# Tuning a nanobody against the ribosomal silencing factor RsfS

The target is RsfS from an unclassified Elusimicrobiota bacterium, and the binder is a 116-residue nanobody.

Target sequence: MENTTKKIAPITLAKEAARLFWGKKGKKIVVLNVHKLTTIADYIVIGTVESSVQMATVYDFIAAHFKQKGCFQIERQQTKVEQSPNWRIMDYGSVIVNIMTQPTREFYSLEKIWHKARKLTFR

Starting nanobody: QVQLQESGGGLVQAGGSLRLSCVASGRSLSSDYMVWFRQAPGKERKFVAAIIDRQSESAESVKGRFTISRDNAKNTVHLQMNSLKPEDTAVYYCHSFTLNRQGFYWGKGTQVTVSS

Folding the sequences together gives this model.
């Protein structure tokens, strides 16, 4: 039996999620280091999709990738509002991935509040 | 479950000030994004200002005039509105959400009317 301990560093998880998002033709993908700015996460990933089909594709691709590595989203009690077809959130604890349509991203202006956050290169 | 109640709106002359409050009940929202949106007649709801932890930001159109703040002990968020202009006339909505998927909540709104 293989005896391995698999642990993904938060920064690696964030950058991998961004690369997977990009690989599925996501747009305007940013990786924000928020470690010194908030307690909710170390990294926030935000990217834009152009359709509900692309949203599902990006979500499933990222989730499958990390599941294969033994990384799972934190279980949450969800409401219908949290499952909006225009915004999906993947919570990996230290890393939170936001998959948004352009109108929703503009409406919430999430990255404006993080203007002090360092943006990481992920390609 | 969570309820948000706005107060502090009203009629004010241009150049005046108002302070809006949003009181939350149901659970502590100290780690939530707390956001003010506004909706002018016939227009879409628009972002005004947001706060999470000690980070805050305002829309460009209100920067320097509006200040968002939070009192976690009272589970309350404020919007201090100075140098009010007729174009600030709108219903102002308090909104709360977390990136941990604990929920998205809207208040009922409070009317702000700025006369010229």
């Amino acid at each position: 039996m293989e005896n391995t301990t698999k642990k993904i560093a938060p920064i690696t998880l964030a950058k991998e999620a961004a690369r997977l998002f990009w690989g599925k033709k996501g747009k305007k993908i940013v990786v924000l280091n928020v470690h010194k700015l908030t307690t909710i996460a170390d990294y926030i990933v935000i990217g834009t999709v152009e359709s509900s089909v692309q949203m599902a594709t990006v979500y499933d691709f990222i989730a499958a990738h990390f599941k294969q590595k033994g990384c799972f989203q934190i279980e949450r009690q969800q409401t219908k509002v949290e499952q909006s077809p225009n915004w999906r959130i993947m919570d990996y604890g230290s890393v939170i991935v936001n998959i948004m349509t352009q109108p929703t991203r503009e409406f919430y202006s999430l990255e404006k509040i993080w203007h002090k956050a360092r943006k990481l290169t992920f390609r | 479950q969570v309820q948000l109640q706005e107060s502090g709106g009203g009629l004010v002359q241009a150049g005046g000030s108002l302070r809006l409050s949003c009181v939350a009940s149901g659970r502590s929202l100290s780690s939530d994004y707390m956001v003010w949106f506004r909706q002018a007649p016939g227009k879409e709801r628009k972002f005004v200002a947001a706060i999470i932890d000690r980070q805050s930001e305002s829309a460009e159109s209100v920067k320097g005039r509006f200040t968002i703040s939070r009192d976690n002990a009272k589970n309350t968020v404020h919007l201090q509105m100075n140098s009010l202009k007729p174009e600030d006339t709108a219903v102002y909505y308090c909104h709360s959400f977390t990136l941990n998927r604990q929920g998205f909540y809207w208040g009922k709104g409070t009317q702000v009317t700025v006369s010229s």

The nanobody starts with Y33 and I52 against the target's helical I113 and W114, while framework residues F37, R45 and W106 gather around target F107. In CDR2, D53 meets the target loop at T38 and T39. In CDR3, F97, L99 and F104 rest on strand residue W87 of the target.

Numbering runs sequentially along each chain, without an antibody scheme. All structures and binding effects here come from computer prediction, not laboratory measurement. Each variant is built on, and compared with, the current lead, the best design so far.

## Y33M and F104V

This variant's engagement with the target likely fades. Methionine keeps tyrosine's contacts with target L110 and I113 but loses W114, hydrogen bond included. Valine falls short of target V81 and W87. Either lost ring could be responsible.

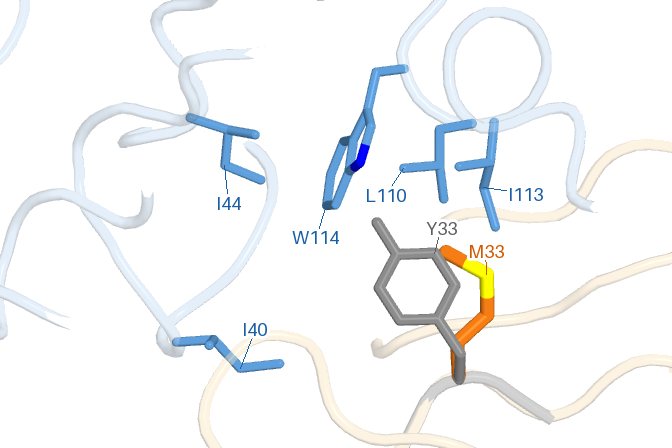
Y33M near target L110, I113 and W114, with the old side chain gray, the new one orange and target residues blue. Here and below, any dashes link polar atoms that lie close in one sampled model; only those that persist from model to model count as bonds in the text.

## D53M and F97Y

This pair is predicted to underperform the current lead by far. D53 had hydrogen-bonded to target T38 and T39, and F97 had nestled against W87, Y108 and L110. The variant has no reliable placement, so its contacts cannot explain the result.

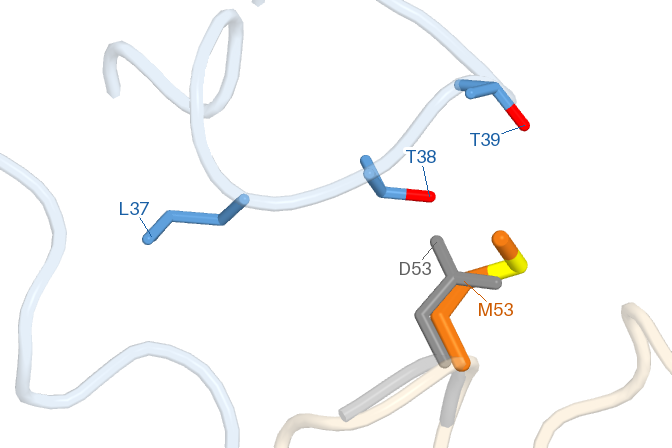
D53M beside target L37, T38 and T39.

## D53E and F104K

Incorporating these mutations should leave affinity about the same. The longer glutamate keeps aspartate's bonds and adds a hydrogen bond and close contact with target T39. Lysine still lies on target W87 but gives up V81. A gain and a loss may be cancelling.

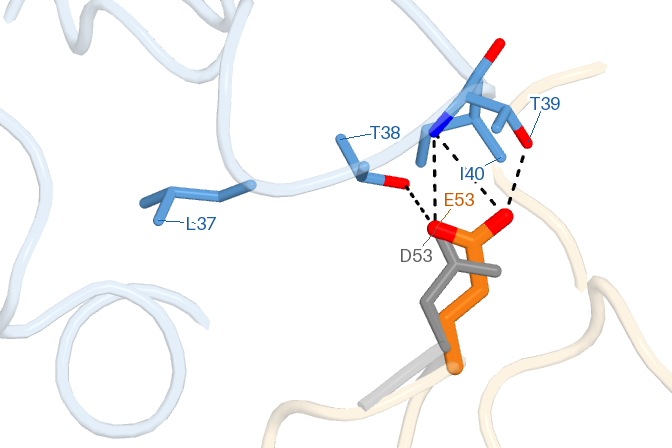
D53E with target residues L37 through I40.

## D53E

All told, this variant is predicted to bind more strongly, and it becomes the current lead. Glutamate again engages both target threonines, T38 and T39, its extra carbon plausibly bringing the carboxylate within better reach of their hydroxyls. This suggests that F104K offset the benefit before.

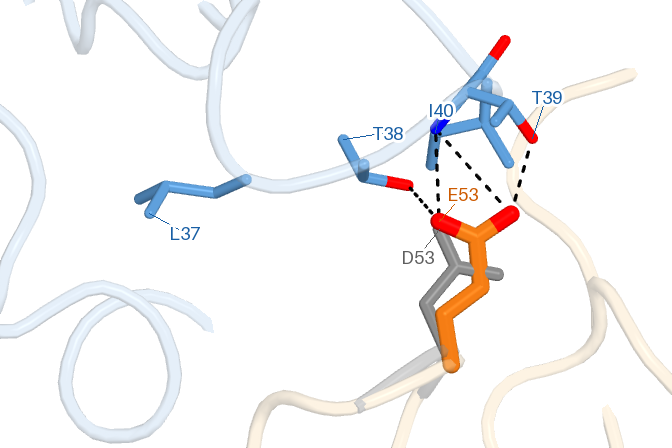
D53E alongside target L37, T38, T39 and I40.

## E53Q and F104V

Carrying these mutations, the binder is greatly impaired in predicted binding. Glutamine keeps the hydrogen bonds to target T38 and T39, but its packing shifts to I40, and valine loses target W87. A neutral amide may accept those bonds less well than a carboxylate, though F104V could share the blame.

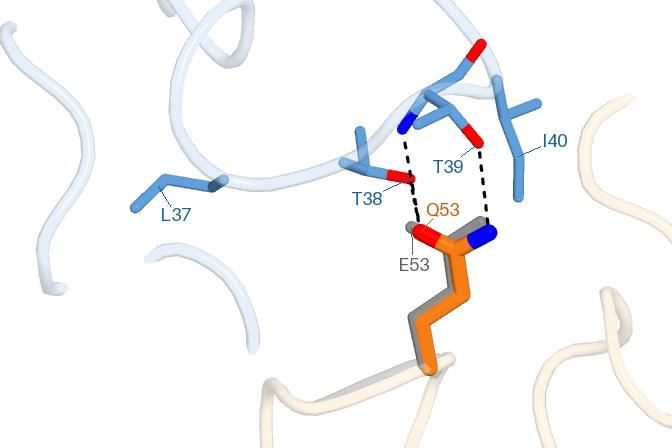
E53Q next to target T38, T39 and I40.

## Y33I

The Y33I variant's hold on the target likely weakens. Tyrosine touched target L110 and hydrogen-bonded to W114, whereas isoleucine meets only I113. Binder I52 also loses target I40 and I113. As with methionine, a purely greasy side chain seems a poor substitute for a ring with a hydroxyl.

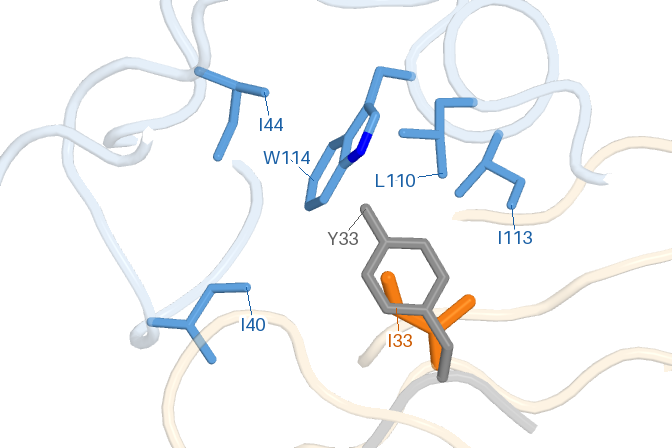
Y33I among target L110, I113 and W114.

## S31V, A50F, R101Y and Q102T

This set falls far behind the current lead in the prediction. V31, like serine, only grazes target I40. The other positions had little contact in the lead, and now F50 meets target I113, Y101 meets Q78, and T102 reaches Q83 and I89. However, binder F47 and E57 lose their hold on target S109, K112 and I113. Crowding by F50 is one untested explanation.

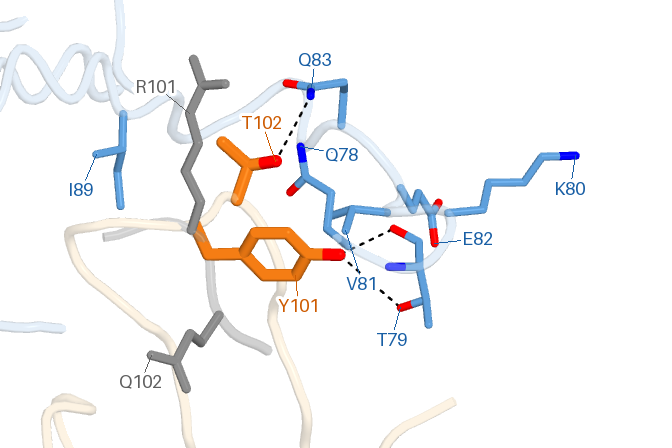
R101Y and Q102T near target Q78, Q83 and I89.

## L99F

Incorporating L99F is expected to reduce affinity. Leucine sat against target W87 and I96. Phenylalanine keeps I96 and trades W87 for I40 and I89, while binder Y33 loses target W114. The rigid ring may fit this hydrophobic patch only by shifting its neighbors.

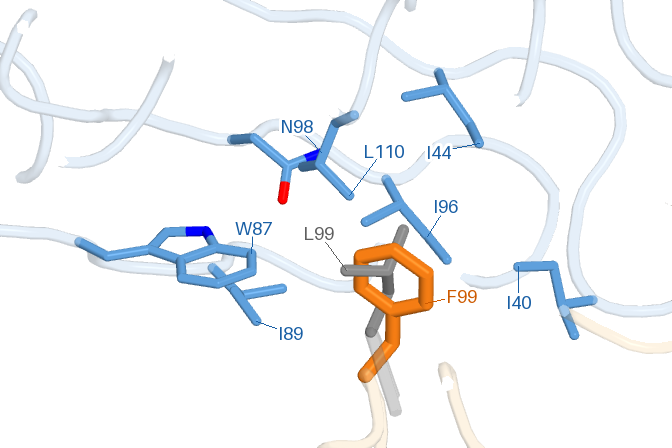
L99F among target I40, W87, I89 and I96.

## E57K and L99F

Overall, this variant is modelled as binding more weakly. Lysine loses glutamate's hydrogen bond to target H115 and puts a positive charge beside K112, while F99 again leaves target W87. L99F already hurts alone, so lysine's share is unclear.

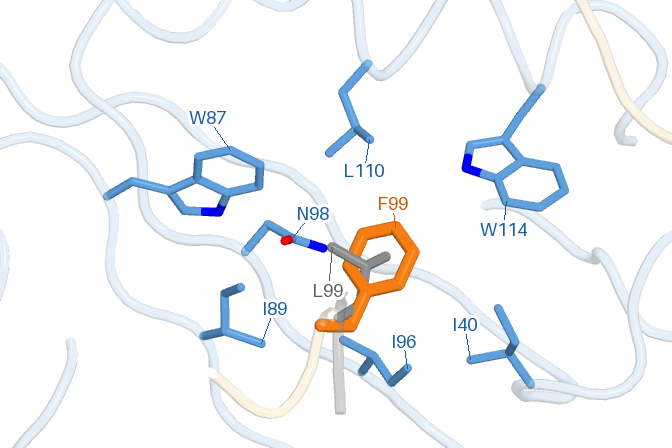
L99F with target I40, W87, I96 and L110.

## E53T

With E53T, the binder's predicted binding is severely impaired. Threonine touches target T38 and bonds to the L37 backbone, but glutamate's hydrogen bonds to T38 and T39 are gone. A short, neutral side chain apparently cannot serve this loop.

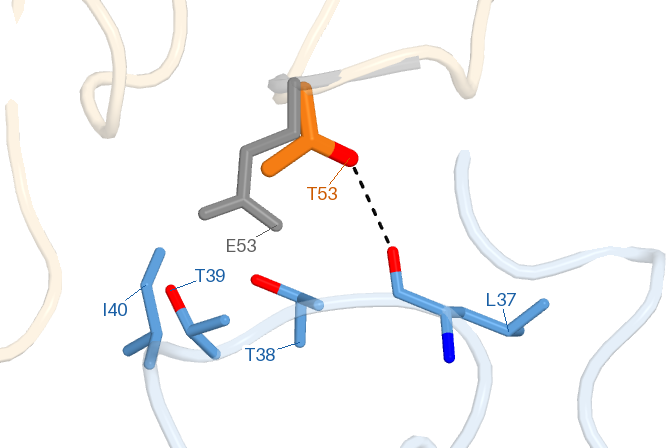
E53T beside target L37, T38 and T39.

## L99R and R101N

This variant's engagement likely holds steady. Arginine gives up target W87 but keeps I96, forms a salt bridge with D91 and bonds to the backbone of I40 and G93. N101, replacing a barely engaged arginine, settles on target W87 and I89. These gains may just offset binder I52 and E57 losing target I113.

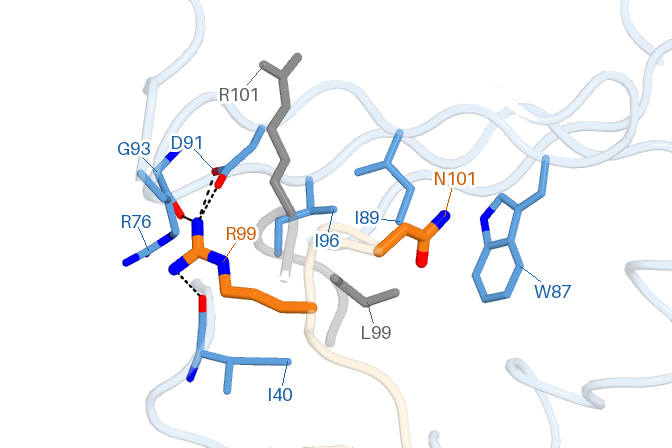
L99R and R101N near target I40, W87, I89 and D91.

## S31T, N100Q, R101S and Q102G

This set is predicted to outperform the current lead and takes its place. Where N100 only brushed target D91, the longer Q100 lies against I40 and R76 and hydrogen-bonds to both. Binder T31 and S101 make glancing contacts, and G102 makes no lasting one. Q100 is the clearest structural gain, but no variant isolates it.

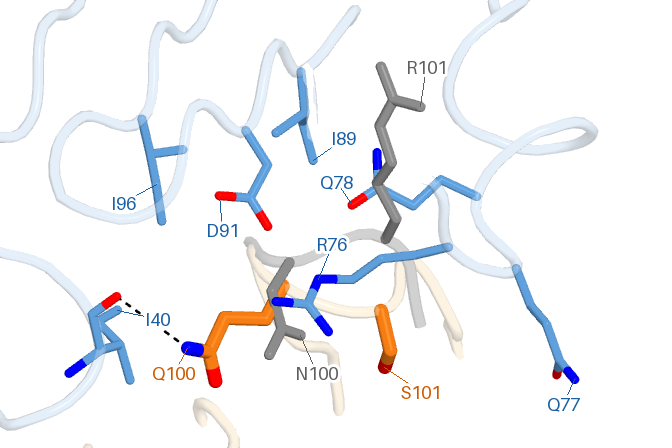
N100Q and R101S near target I40, R76 and D91.

## S58Y

Incorporating S58Y is not expected to alter affinity. Neither serine nor tyrosine makes stable contact with the target here, so the ring seems to have nothing to grip.

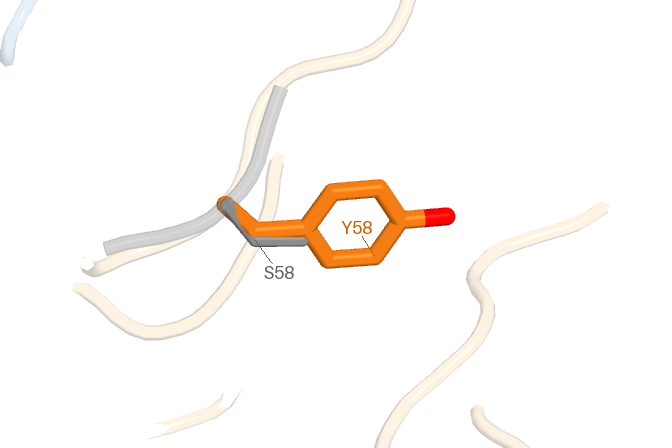
S58Y, with no target residue close enough to show.

## E57S and G103E

Taken together, these mutations give stronger predicted binding and a new current lead. Serine stays against target K112 and I113 without glutamate's bond to H115, and E103 reaches target V81, which glycine did not. Binder Y33 switches its hydrogen bond from target W114 to the Y108 backbone, so the W114 bond appears dispensable. Neither mutation can be credited alone.

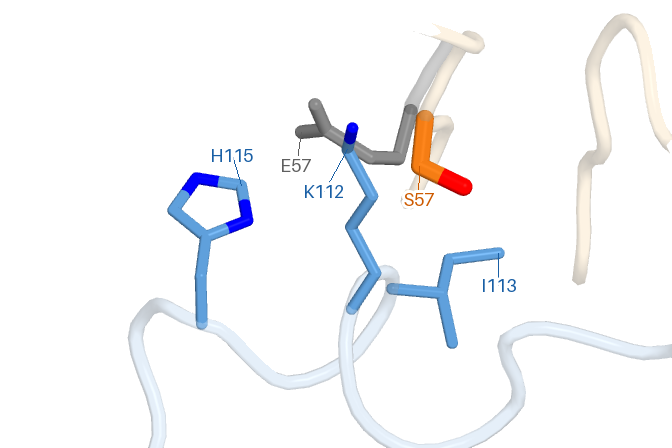
E57S beside target K112, I113 and H115.

## S58Y on the updated lead

Carrying S58Y, the binder is again essentially unchanged in predicted binding. Position 58 now hydrogen-bonds to target K112, but through its backbone, which serine and tyrosine supply equally.

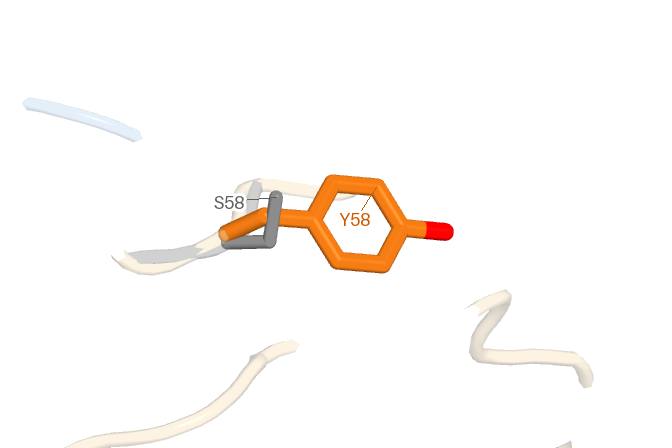
S58Y, with no target residue within drawing range.

## E53Y and Y105R

This variant's engagement likely drops sharply. Y53 covers target T38, T39 and I40 but loses the hydrogen bonds to T38 and the T39 backbone. Position 105 has no consistent target contact with either residue, so suspicion falls mainly on the lost carboxylate.

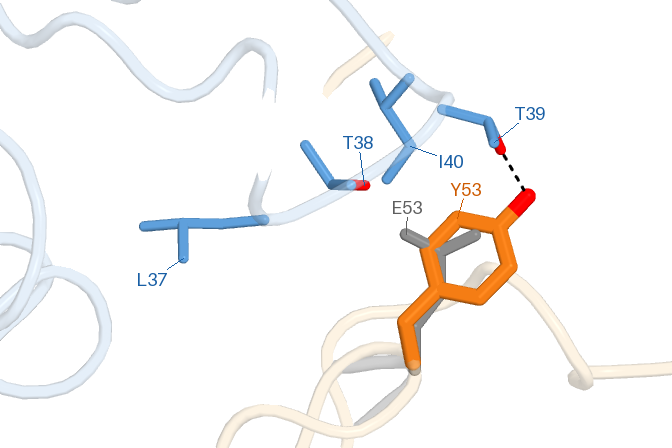
E53Y against target T38, T39 and I40.

## I52L

I52L roughly matches the current lead in the prediction. Leucine keeps target W114 and lets go of I113, and nearby hydrogen bonds from binder Q55 and S58 lapse. A similarly sized hydrophobic residue seems sufficient, and isoleucine stays.

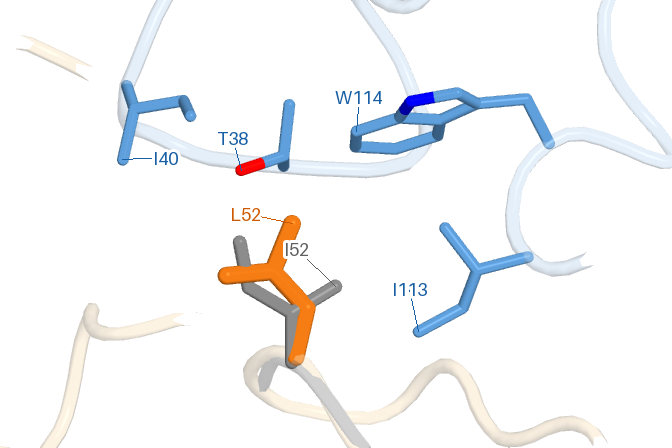
I52L near target I113 and W114.

## I52R and S58D

Incorporating this pair is expected to cut affinity drastically. I52 had rested on target I113 and W114, and S58 had bonded to K112, but the variant finds no dependable binding position. A charge at hydrophobic position 52 is a plausible cause, without contacts to confirm it.

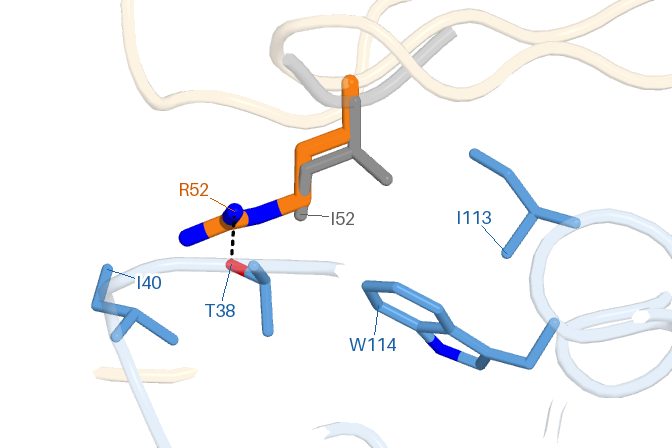
I52R near target I40, I113 and W114.

## Q55L and E103T

On balance, this variant is predicted to bind more weakly. Leucine adds contact with target W114 but cannot make glutamine's hydrogen bond to the L37 backbone. Threonine loses target V81, and binder Y33 loses its bonds to the Y108 and S109 backbone. Either mutation could be the cause.

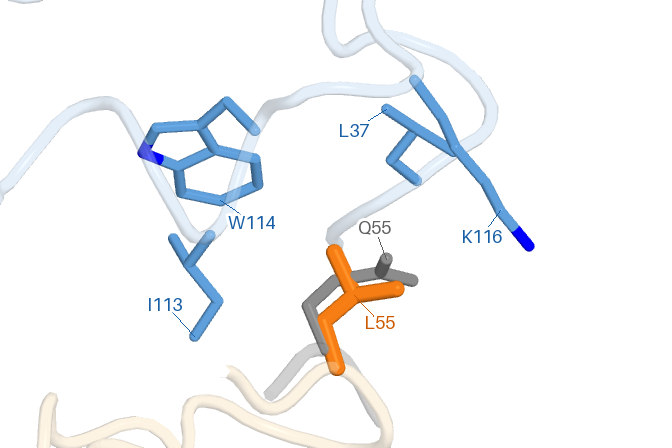
Q55L beside target L37, I113 and W114.

## What this target wants

The best design carries S31T, D53E, E57S, N100Q, R101S, Q102G and G103E. It is predicted to bind far better than the start, with a confidently modelled interface.

Final nanobody: QVQLQESGGGLVQAGGSLRLSCVASGRSLSTDYMVWFRQAPGKERKFVAAIIERQSSSAESVKGRFTISRDNAKNTVHLQMNSLKPEDTAVYYCHSFTLQSGEFYWGKGTQVTVSS

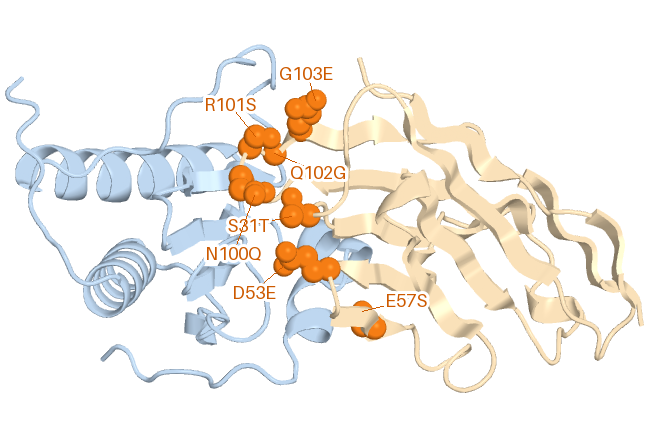
The final complex, with the target pale blue, the binder pale orange and the changed side chains as orange spheres.

The predictions favor glutamate at binder position 53, hydrogen-bonding to target T38 and T39. They also favor tyrosine at 33 and isoleucine or leucine at 52 against the target's helical residues. Binder F37, R45, F47, H95 and W106, never varied, cover target F107 and Y108.

In CDR3, the favored design keeps F97 and L99 on target W87, with Q100 reaching I40 and R76, and E103 touching V81. Those last residues, like S57, arrive in combinations, so their individual value is uncertain. Binder position 58 accepts serine or tyrosine.

The predictions argue against neutral residues at binder position 53, aliphatic replacements for Y33 and phenylalanine at 99. More tentatively, they disfavor a charge at 52 and valine at 104.